Mutations in an antibody Fv designed against an archaeal DUF86 domain-containing protein

The target was a DUF86 domain-containing protein from Archaea.

Target sequence (residues cited without a prefix): MVRDRIVRTKLQEIKENLTIVKKNLPETYEKFSKMGLVKDGIYKKIEFCIQNVIDICSILNADLELGLPADETAIIENITRHGIIDQNLSEKLKLMKGFRNILVHRYGNIHDKQAFTVINDNLGDFNQFIKEITHFLNENTVV

Starting Fv (heavy chain H: and light chain L:, each numbered sequentially): VH: EVQLVESGGGLVKPGGSLKLSCAASGFTLKDGVMSWVRQSPEKRLEWVATIDLWMDITYYPDSVKGRFTISRDNAKNTLYLQMSSLRSDDTAIYYCTRRLIQEGLIEYWGQGTILTVSS VL: DIVVTQSPKFMSTSAGDRVSITCKARQDVSNYLNWYQQKPGQSPKLLIYRASNRLTGVPDRFTGSGSGTDFTLTISSVQSEDVADYFCQQSWNSFKTFGAGTKLELK

Co-folded model of the target and the binder:
């Protein structure tokens, strides 16, 4: 039995934080690099969104009893094996997990241009995750 | 009592547009899942649109993506299906449905409204 | 889209007979297969969800079985009120697809 309300709440948190990121994310790296604390805020919100993605996958692993995952990669693979997300999204989530580790270890500005590119290229992956998990919940929620 | 009443069907020429309505009573459009399902004259069933009311997320099959839009008006307690670029193979009875889980799975269907697309 | 193929297309049987309707998915859909009944002049009605679960009020003579790609709806003793069209519907992944239907008649 899936904790539907908790999962939906975490999905909504991702959606809300993405709205804030999109509102503040400039069109160019040059503008992004000069944002100061707002840049740090964007990084923190993306990190939070990625953590919520991983937390949702953990909840689904536990509630659906998908096996004992050895790590966060196994959590994502178990979700994929059960048809909850497709393989393309699965690969994107694994990259997203790796990006979270980079955000946690921010050492100066040497990665800001790369981070800006990754954020812009992958905002759509969060929306796809929300869409696929919501579909799963709507087809599989039990009393 | 939960009721779903579809309206707005009619005769339309190919390439035309039409907006279907589904008046809901007995519940509000806060959460749950609502869909449009059509049935052709040959009795084939096809799902054509879904909305998750809480997340405000919509889903469409490729056959209608880009031509059909599901939406709602909470003040009027009404679900809509806006259809454009209509083709003869869109001719069908269009049903509004609601699925929810409270004390078991519950699925409601309206009686349908007829769309005929003919030249 | 996941194609589901339903057979037979038409079935004529006697009251009290056991009948089976099959639904074959082109790929593994686990247990995400539903069965609908549509009586003449009515909207479709969900009978069985996730392969084998009867909705409240559905008679015991209706049994759903199968998983993966092969599914069966069985009516153990057909009654006159069971005259209807029957549809399977897969709901695995993001898309819902219906079988072409089976018309059940008595005679």
């Amino acid at each position: 039995m899936v904790r539907d309300r908790i999962v939906r709440t975490k999905l909504q948190e991702i959606k809300e934080n993405l709205t804030i990121v999109k509102k503040n994310l400039p069109e160019t790296y040059e503008k992004f690099s000069k944002m100061g604390l707002v840049k740090d805020g964007i990084y923190k919100k993306i990190e939070f969104c990625i953590q919520n993605v991983i937390d949702i996958c953990s909840i689904l692993n536990a509630d659906l009893e998908l096996g004992l995952p050895a790590d966060e990669t196994a959590i994502i693979e178990n979700i994929t094996r059960h048809g909850i997300i497709d393989q393309n999204l699965s690969e994107k989530l694994k990259l997203m997990k790796g990006f979270r580790n980079i955000l946690v270890h921010r050492y100066g500005n040497i990665h800001d241009k790369q981070a800006f590119t990754v954020i812009n290229d992958n905002l759509g992956d969060f929306n796809q995750f929300i869409k696929e998990i919501t579909h799963f919940l709507n087809e599989n929620t039990v009393v | 009592e939960v009721q779903l009443v579809e309206s707005g069907g009619g005769l339309v020429k190919p390439g035309g547009s039409l907006k279907l309505s589904c008046a809901a009573s007995g519940f509000t459009l806060k959460d749950g899942v609502m869909s449009w399902v059509r049935q052709s004259p040959e009795k084939r069933l096809e799902w054509v649109a879904t909305i998750d009311l809480w997340m405000d997320i919509t889903y469409y099959p490729d056959s209608v993506k880009g031509r059909f839009t599901i939406s709602r008006d909470n003040a009027k307690n009404t679900l809509y299906l806006q259809m454009s670029s209509l083709r003869s193979d869109d001719t069908a009875i269009y049903y509004c449905t609601r699925r929810l889980i409270q004390e078991g799975l519950i699925e409601y269907w309206g009686q349908g409204t007829i769309l005929t697309v003919s030249s | 889209d996941i194609v589901v193929t339903q057979s037979p297309k038409f079935m004529s049987t006697s009251a009290g007979d056991r009948v089976s309707i099959t639904c074959k998915a082109r790929q593994d859909v686990s247990n995400y297969l539903n069965w609908y009944q549509q009586k003449p002049g009515q909207s479709p009605k969900l009978l069985i969800y996730r392969a084998s679960n009867r909705l409240t009020g559905v008679p015991d003579r209706f049994t759903g079985s199968g998983s993966g790609t092969d599914f069966t709806l069985t009516i153990s003793s057909v009654q006159s009120e069971d005259v209807a069209d029957y549809f399977c519907q897969q709901s695995w992944n993001s898309f819902k697809t219906f079988g072409a239907g089976t018309k059940l008649e008595l005679k």

All structures, and all gains, losses and neutral effects on binding, were computational estimates rather than measurements.

The first design combined H:D56S in CDR-H2 with H:I101M in CDR-H3 and was computed to be flat for binding against its parent, the starting Fv. H:D56 had only grazed target K15, and serine made no lasting contact. H:M101 kept the packing on T141 and V142 but lost V143, while H:M55 gained packing on K15.

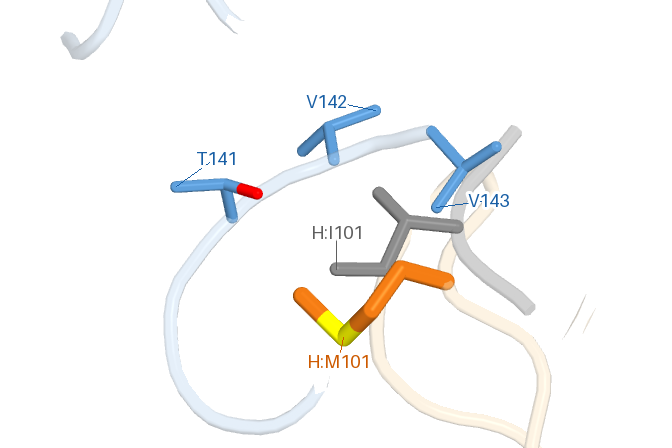
H:I101M beside T141, V142 and V143, with the old side chain in gray, the new one in orange and target residues in blue. The close-ups each come from a single predicted structure, whose polar contacts are dashed; the text follows the consensus of the predictions, so the two can differ.

With H:L105I and L:S94H, the modelled complex seemed just as tightly bound. Neither side chain at H:105 engaged the target steadily. In CDR-L3, the larger histidine packed on H135, which serine had only brushed, but L:N93 lost its backbone hydrogen bond to H135 and H:I101 lost V142.

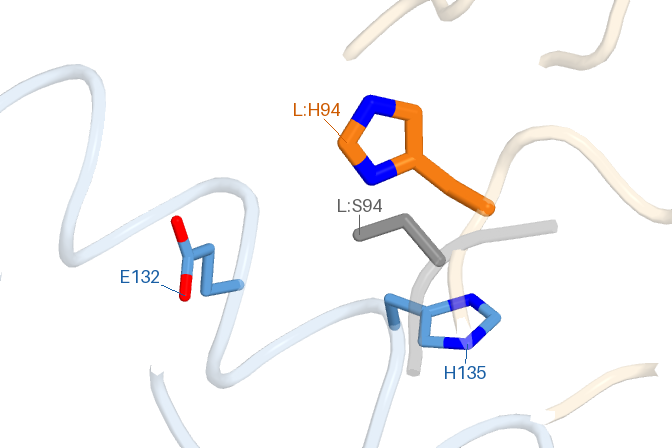
L:S94H with target E132 and H135.

In predicted binding, H:D56I with H:I101L was a step backward from the parent. H:I56 remained at the fringe of K15, while H:L101 packed on N138 in place of the T141–V143 stretch. Either mutation could have been responsible.

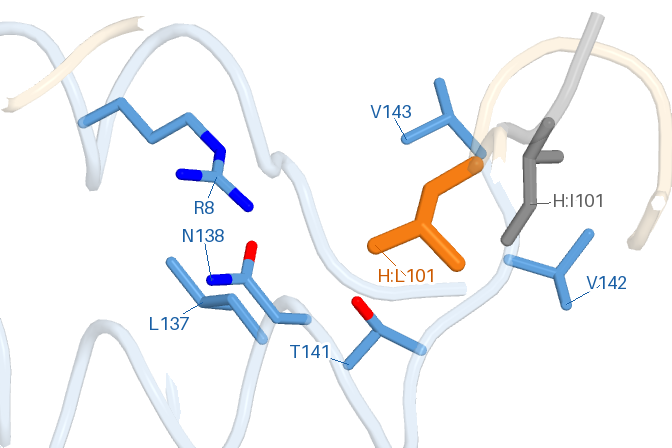
H:I101L with target L137, N138 and T141–V143.

Adding H:I57R and L:F95R was expected to make binding much weaker. No reliable pose emerged. H:I57 had packed against helical I130, K131 and T134, whereas L:F95 had scarcely reached H135. A positive charge beside K131 may have been unfavorable, but the two arginines were not tested separately.

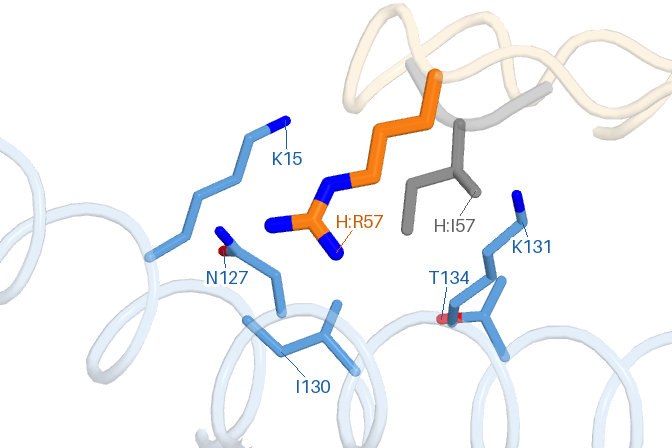
H:I57R laid onto the parent's pose, near target K15, I130, K131 and T134.

The form carrying H:I101L and L:N93R was predicted to grip the target more tightly, and it became the parent. L:R93 kept the backbone hydrogen bond to H135, packed along G83, I85 and D86, and hydrogen-bonded to the backbone of G83 and I85. Arginine's length and multiple donors plausibly suited this loop. H:L101 only skimmed L137 and T141, so the contacts pointed to the arginine, although its effect was not isolated.

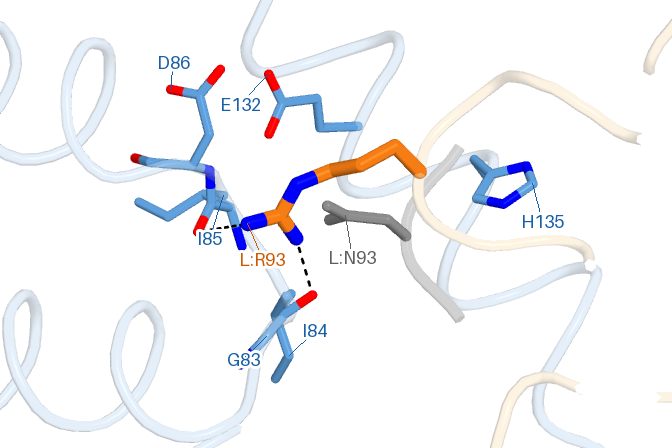
L:N93R with the target's G83–D86 loop and H135.

The predicted effect of H:D52N on binding was strongly negative. In CDR-H2, the aspartate had formed a salt bridge with R8, packed on T134 and hydrogen-bonded to N138; with asparagine, the complex could not be modelled with confidence. Because the two side chains are nearly the same size, the negative charge facing R8 was probably the essential feature.

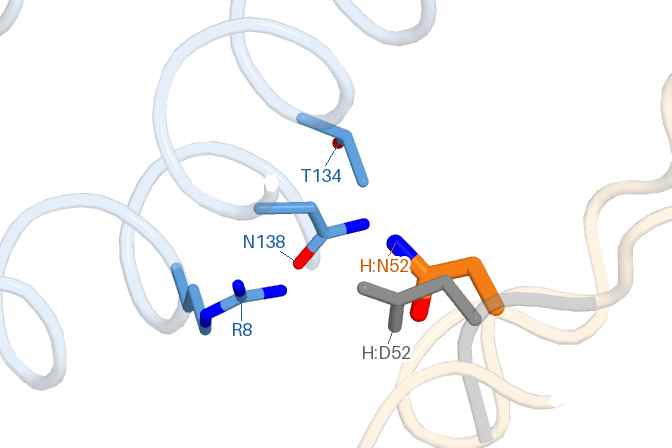
H:D52N laid onto the parent's pose, with target R8, T134 and N138.

Against the parent, H:R99F was computed to be flat for binding. This CDR-H3 position exchanged a salt bridge with E139 for packing on N138. The L:K96 salt bridge to E139 and the H:Y59 packing on H135 also disappeared, while H:L101 gained packing on N140. The new packing may have offset these losses, and ion pairing with E139 appeared dispensable.

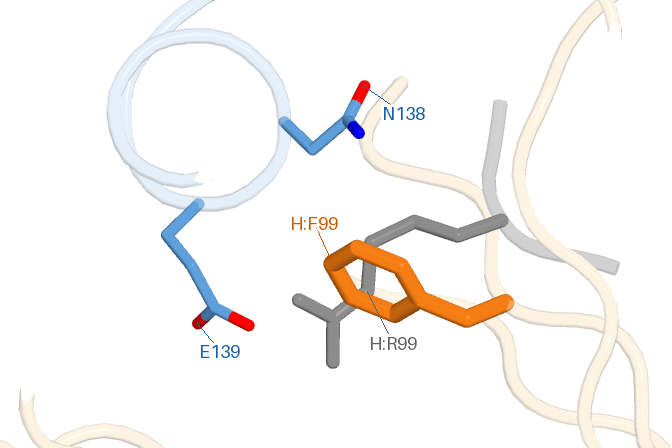
H:R99F with target N138 and E139.

With H:M55L, the complex seemed just as tightly bound in the model. Leucine retained the packing on target L11 and Q12 and the backbone hydrogen bond to K15, but lost R8 and T134. H:I57 also lost T134. A shorter hydrophobic side chain was apparently sufficient.

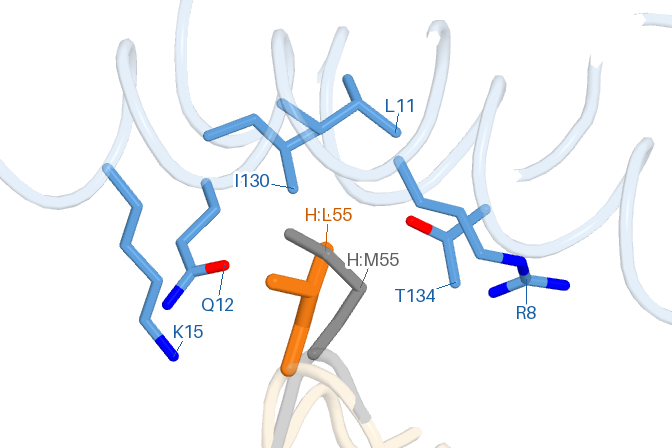
H:M55L with target R8, L11, Q12, K15 and T134.

In predicted binding, H:Y59F with L:R93H was a step backward. H:F59 still packed on K131, but lacked tyrosine's packing on H135 and its hydrogen bonds to the K131 and H135 backbone. L:H93 preserved the loop packing and the bond to H135, but not arginine's hydrogen bonds to G83 and I85. Both positions had thus given up polar contacts.

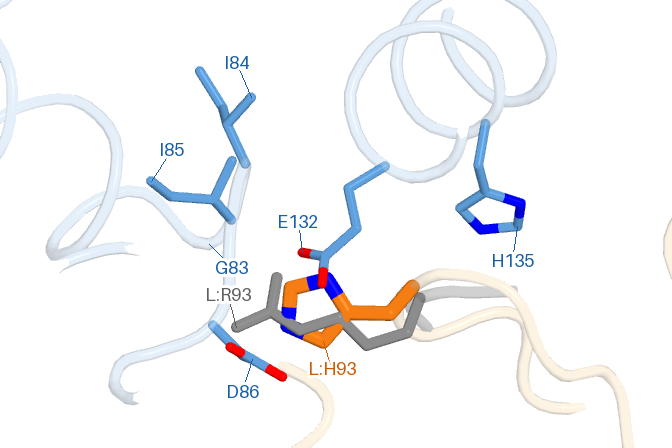
L:R93H with target G83–D86 and H135.

Adding H:Y59F alone was expected to leave binding no different. The hydroxyl's hydrogen bonds were again absent, but the ring packed on K131, T134 and H135, while H:I57 lost T134. The ring thus seemed to matter more than the hydroxyl, and the preceding decline probably involved L:R93H, alone or in combination.

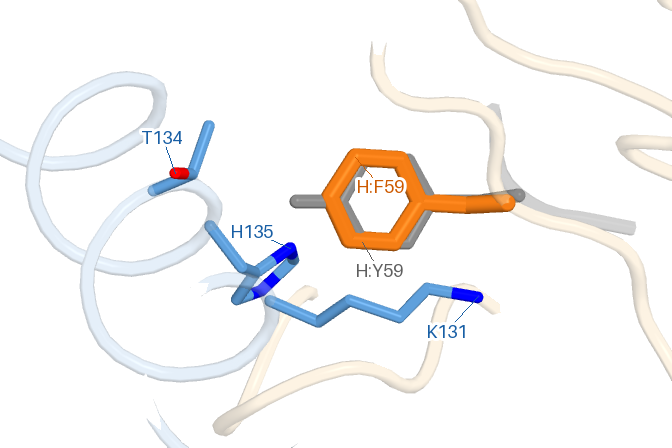
H:Y59F with target K131, T134 and H135.

The form with H:G104A and L:Y32T was predicted to grip the target just as tightly. H:A104 lost glycine's marginal contact with T141. In CDR-L1, tyrosine had packed on E139 and hydrogen-bonded to N140, whereas the shorter threonine merely grazed N140. The contacts did not explain why this cost so little.

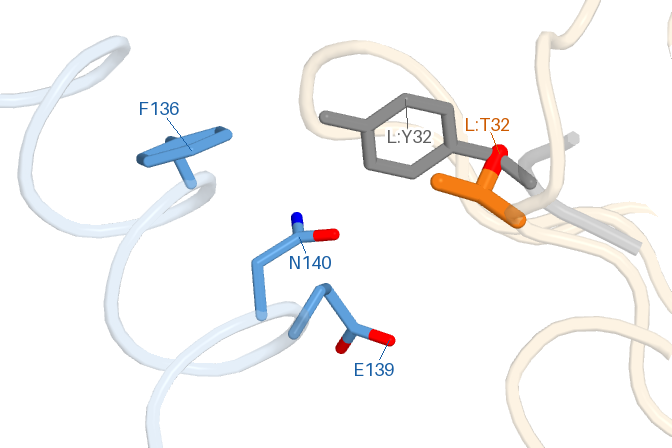
L:Y32T with target F136, E139 and N140.

The computed effect of L:Y32S with L:W92S was neutral. L:S32 gave up the E139 packing and N140 hydrogen bond, and L:S92 barely reached G83, on which tryptophan had packed. L:R93 also lost its contacts with H135 and its packing on I85. A new hydrogen bond from L:R50 to the N140 backbone may have partly compensated.

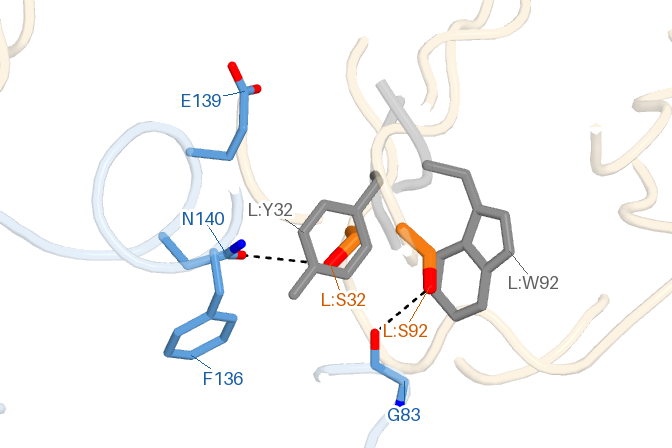
L:Y32S and L:W92S with target G83, F136, E139 and N140.

H:L105R with L:S91G was computed to be flat for binding. Glycine in CDR-L3 lost serine's hydrogen bonds to H135 and E139 and most of its contact with E139. H:R105 traded packing on T141 for a hydrogen bond to the E139 backbone, so the two changes may have cancelled.

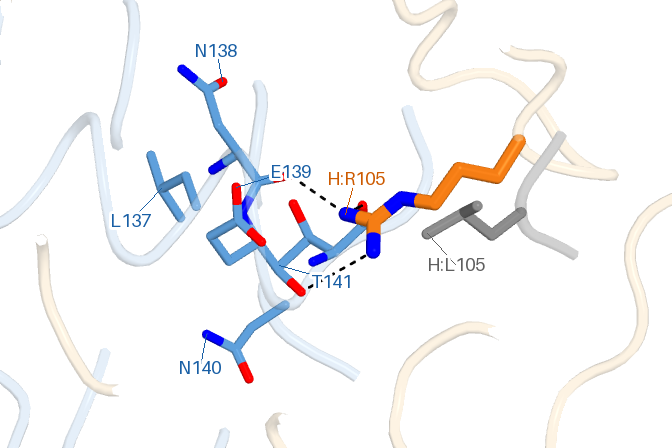
H:L105R with target L137–T141.

With L:S91T, the modelled complex seemed more tightly bound, and this design became the parent. Threonine hydrogen-bonded to N140 in place of serine's contacts with H135 and E139. L:Y32 gained packing on F136, and H:W54 lost packing on R8. Threonine keeps the hydroxyl and adds a methyl group, which may have steadied the local conformation.

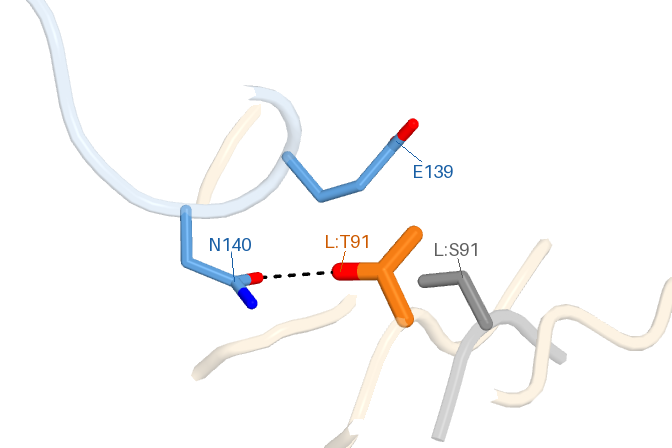
L:S91T with target E139 and N140.

In predicted binding, H:G104Y with L:R93P was neither a gain nor a loss. H:Y104 found no stable partner. Proline barely reached G83, whereas arginine in this parent had packed on G83 and D86 and made a backbone hydrogen bond to H135. L:W92 gained packing on F136 and N140, and H:L101 shifted from N138 to V142. These gains may have compensated, and the arginine had already lacked its hydrogen bonds to the loop.

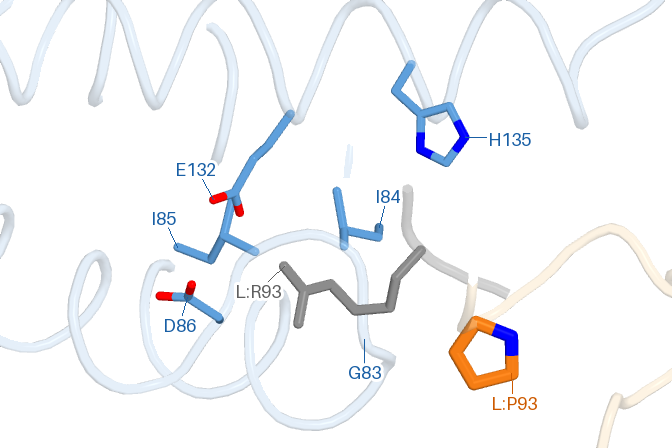
L:R93P with target G83–D86 and H135.

Adding H:W54Q and H:I57V was expected to make binding tighter, and both were carried forward. H:Q54 lost tryptophan's hydrogen bond to Q12 and only brushed R8, while H:V57 kept K131 but lost I130 and T134. H:M55 gained packing on T134, and L:Y32 left F136 to regain E139 and N140. Smaller side chains may have let CDR-H2 settle against the helices, but their own contacts did not explain the gain, and neither was tested alone.

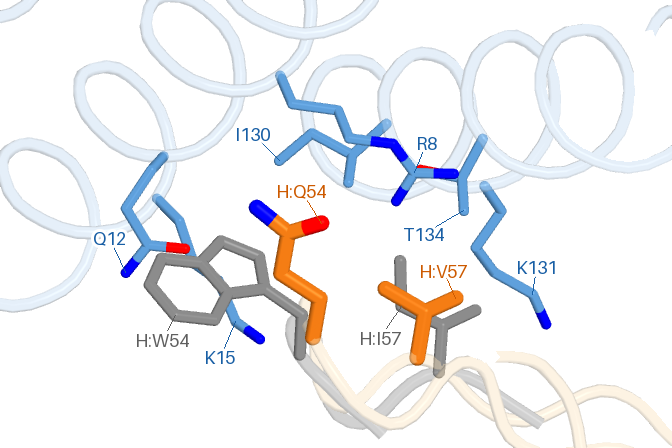
H:W54Q and H:I57V with target R8, Q12, I130, K131 and T134.

The L:R50S form was predicted to grip the target less tightly. In CDR-L2, arginine had hydrogen-bonded to N140, whereas serine was probably too short and only skimmed E139 and N140. Added packing of H:V57 on T134 and H:L101 on T141 did not make up the difference.

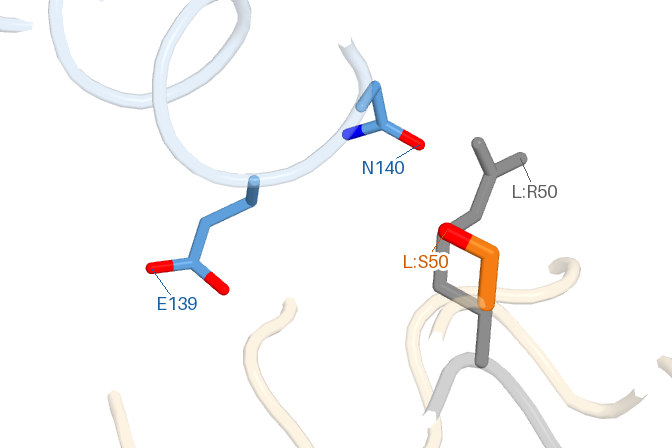
L:R50S with target E139 and N140.

The best design carried H:W54Q, H:I57V, H:I101L, L:S91T and L:N93R. It was predicted to bind far better than the starting Fv, with a confidently modelled interface.

Final sequence: VH: EVQLVESGGGLVKPGGSLKLSCAASGFTLKDGVMSWVRQSPEKRLEWVATIDLQMDVTYYPDSVKGRFTISRDNAKNTLYLQMSSLRSDDTAIYYCTRRLLQEGLIEYWGQGTILTVSS VL: DIVVTQSPKFMSTSAGDRVSITCKARQDVSNYLNWYQQKPGQSPKLLIYRASNRLTGVPDRFTGSGSGTDFTLTISSVQSEDVADYFCQQTWRSFKTFGAGTKLELK

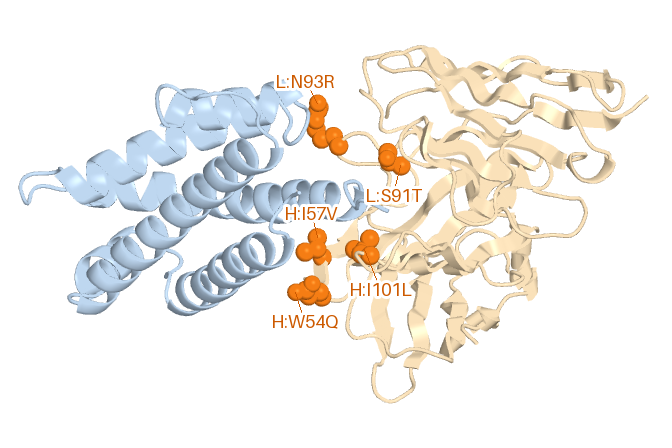
The final complex, with the target in pale blue, the binder in pale orange and side chains that differ from the start as orange spheres.

Overall, the predictions favored a binder that met the target's helices with CDR-H2. The clearest requirement was aspartate at H:52, pairing with R8 and hydrogen-bonding to N138. Around it they supported methionine or leucine at H:55 against L11 and Q12, an aromatic ring at H:59 against K131 and H135, and the compact combination of H:Q54 and H:V57.

In the light chain, they favored a long hydrogen-bond donor at L:50 for N140 and threonine at L:91, which contacted H135 and E139 in the final model. Arginine at L:93 suited the G83–D86 loop, although proline was tolerated in one combination. The E139 salt bridges from H:R99 and L:K96 and the aromatics at L:32 and L:92 appeared less critical. The changes to avoid, according to the predictions, were neutralizing H:D52, shortening L:R50 to serine, and the pairs H:I57R with L:F95R, H:D56I with H:I101L, and H:Y59F with L:R93H.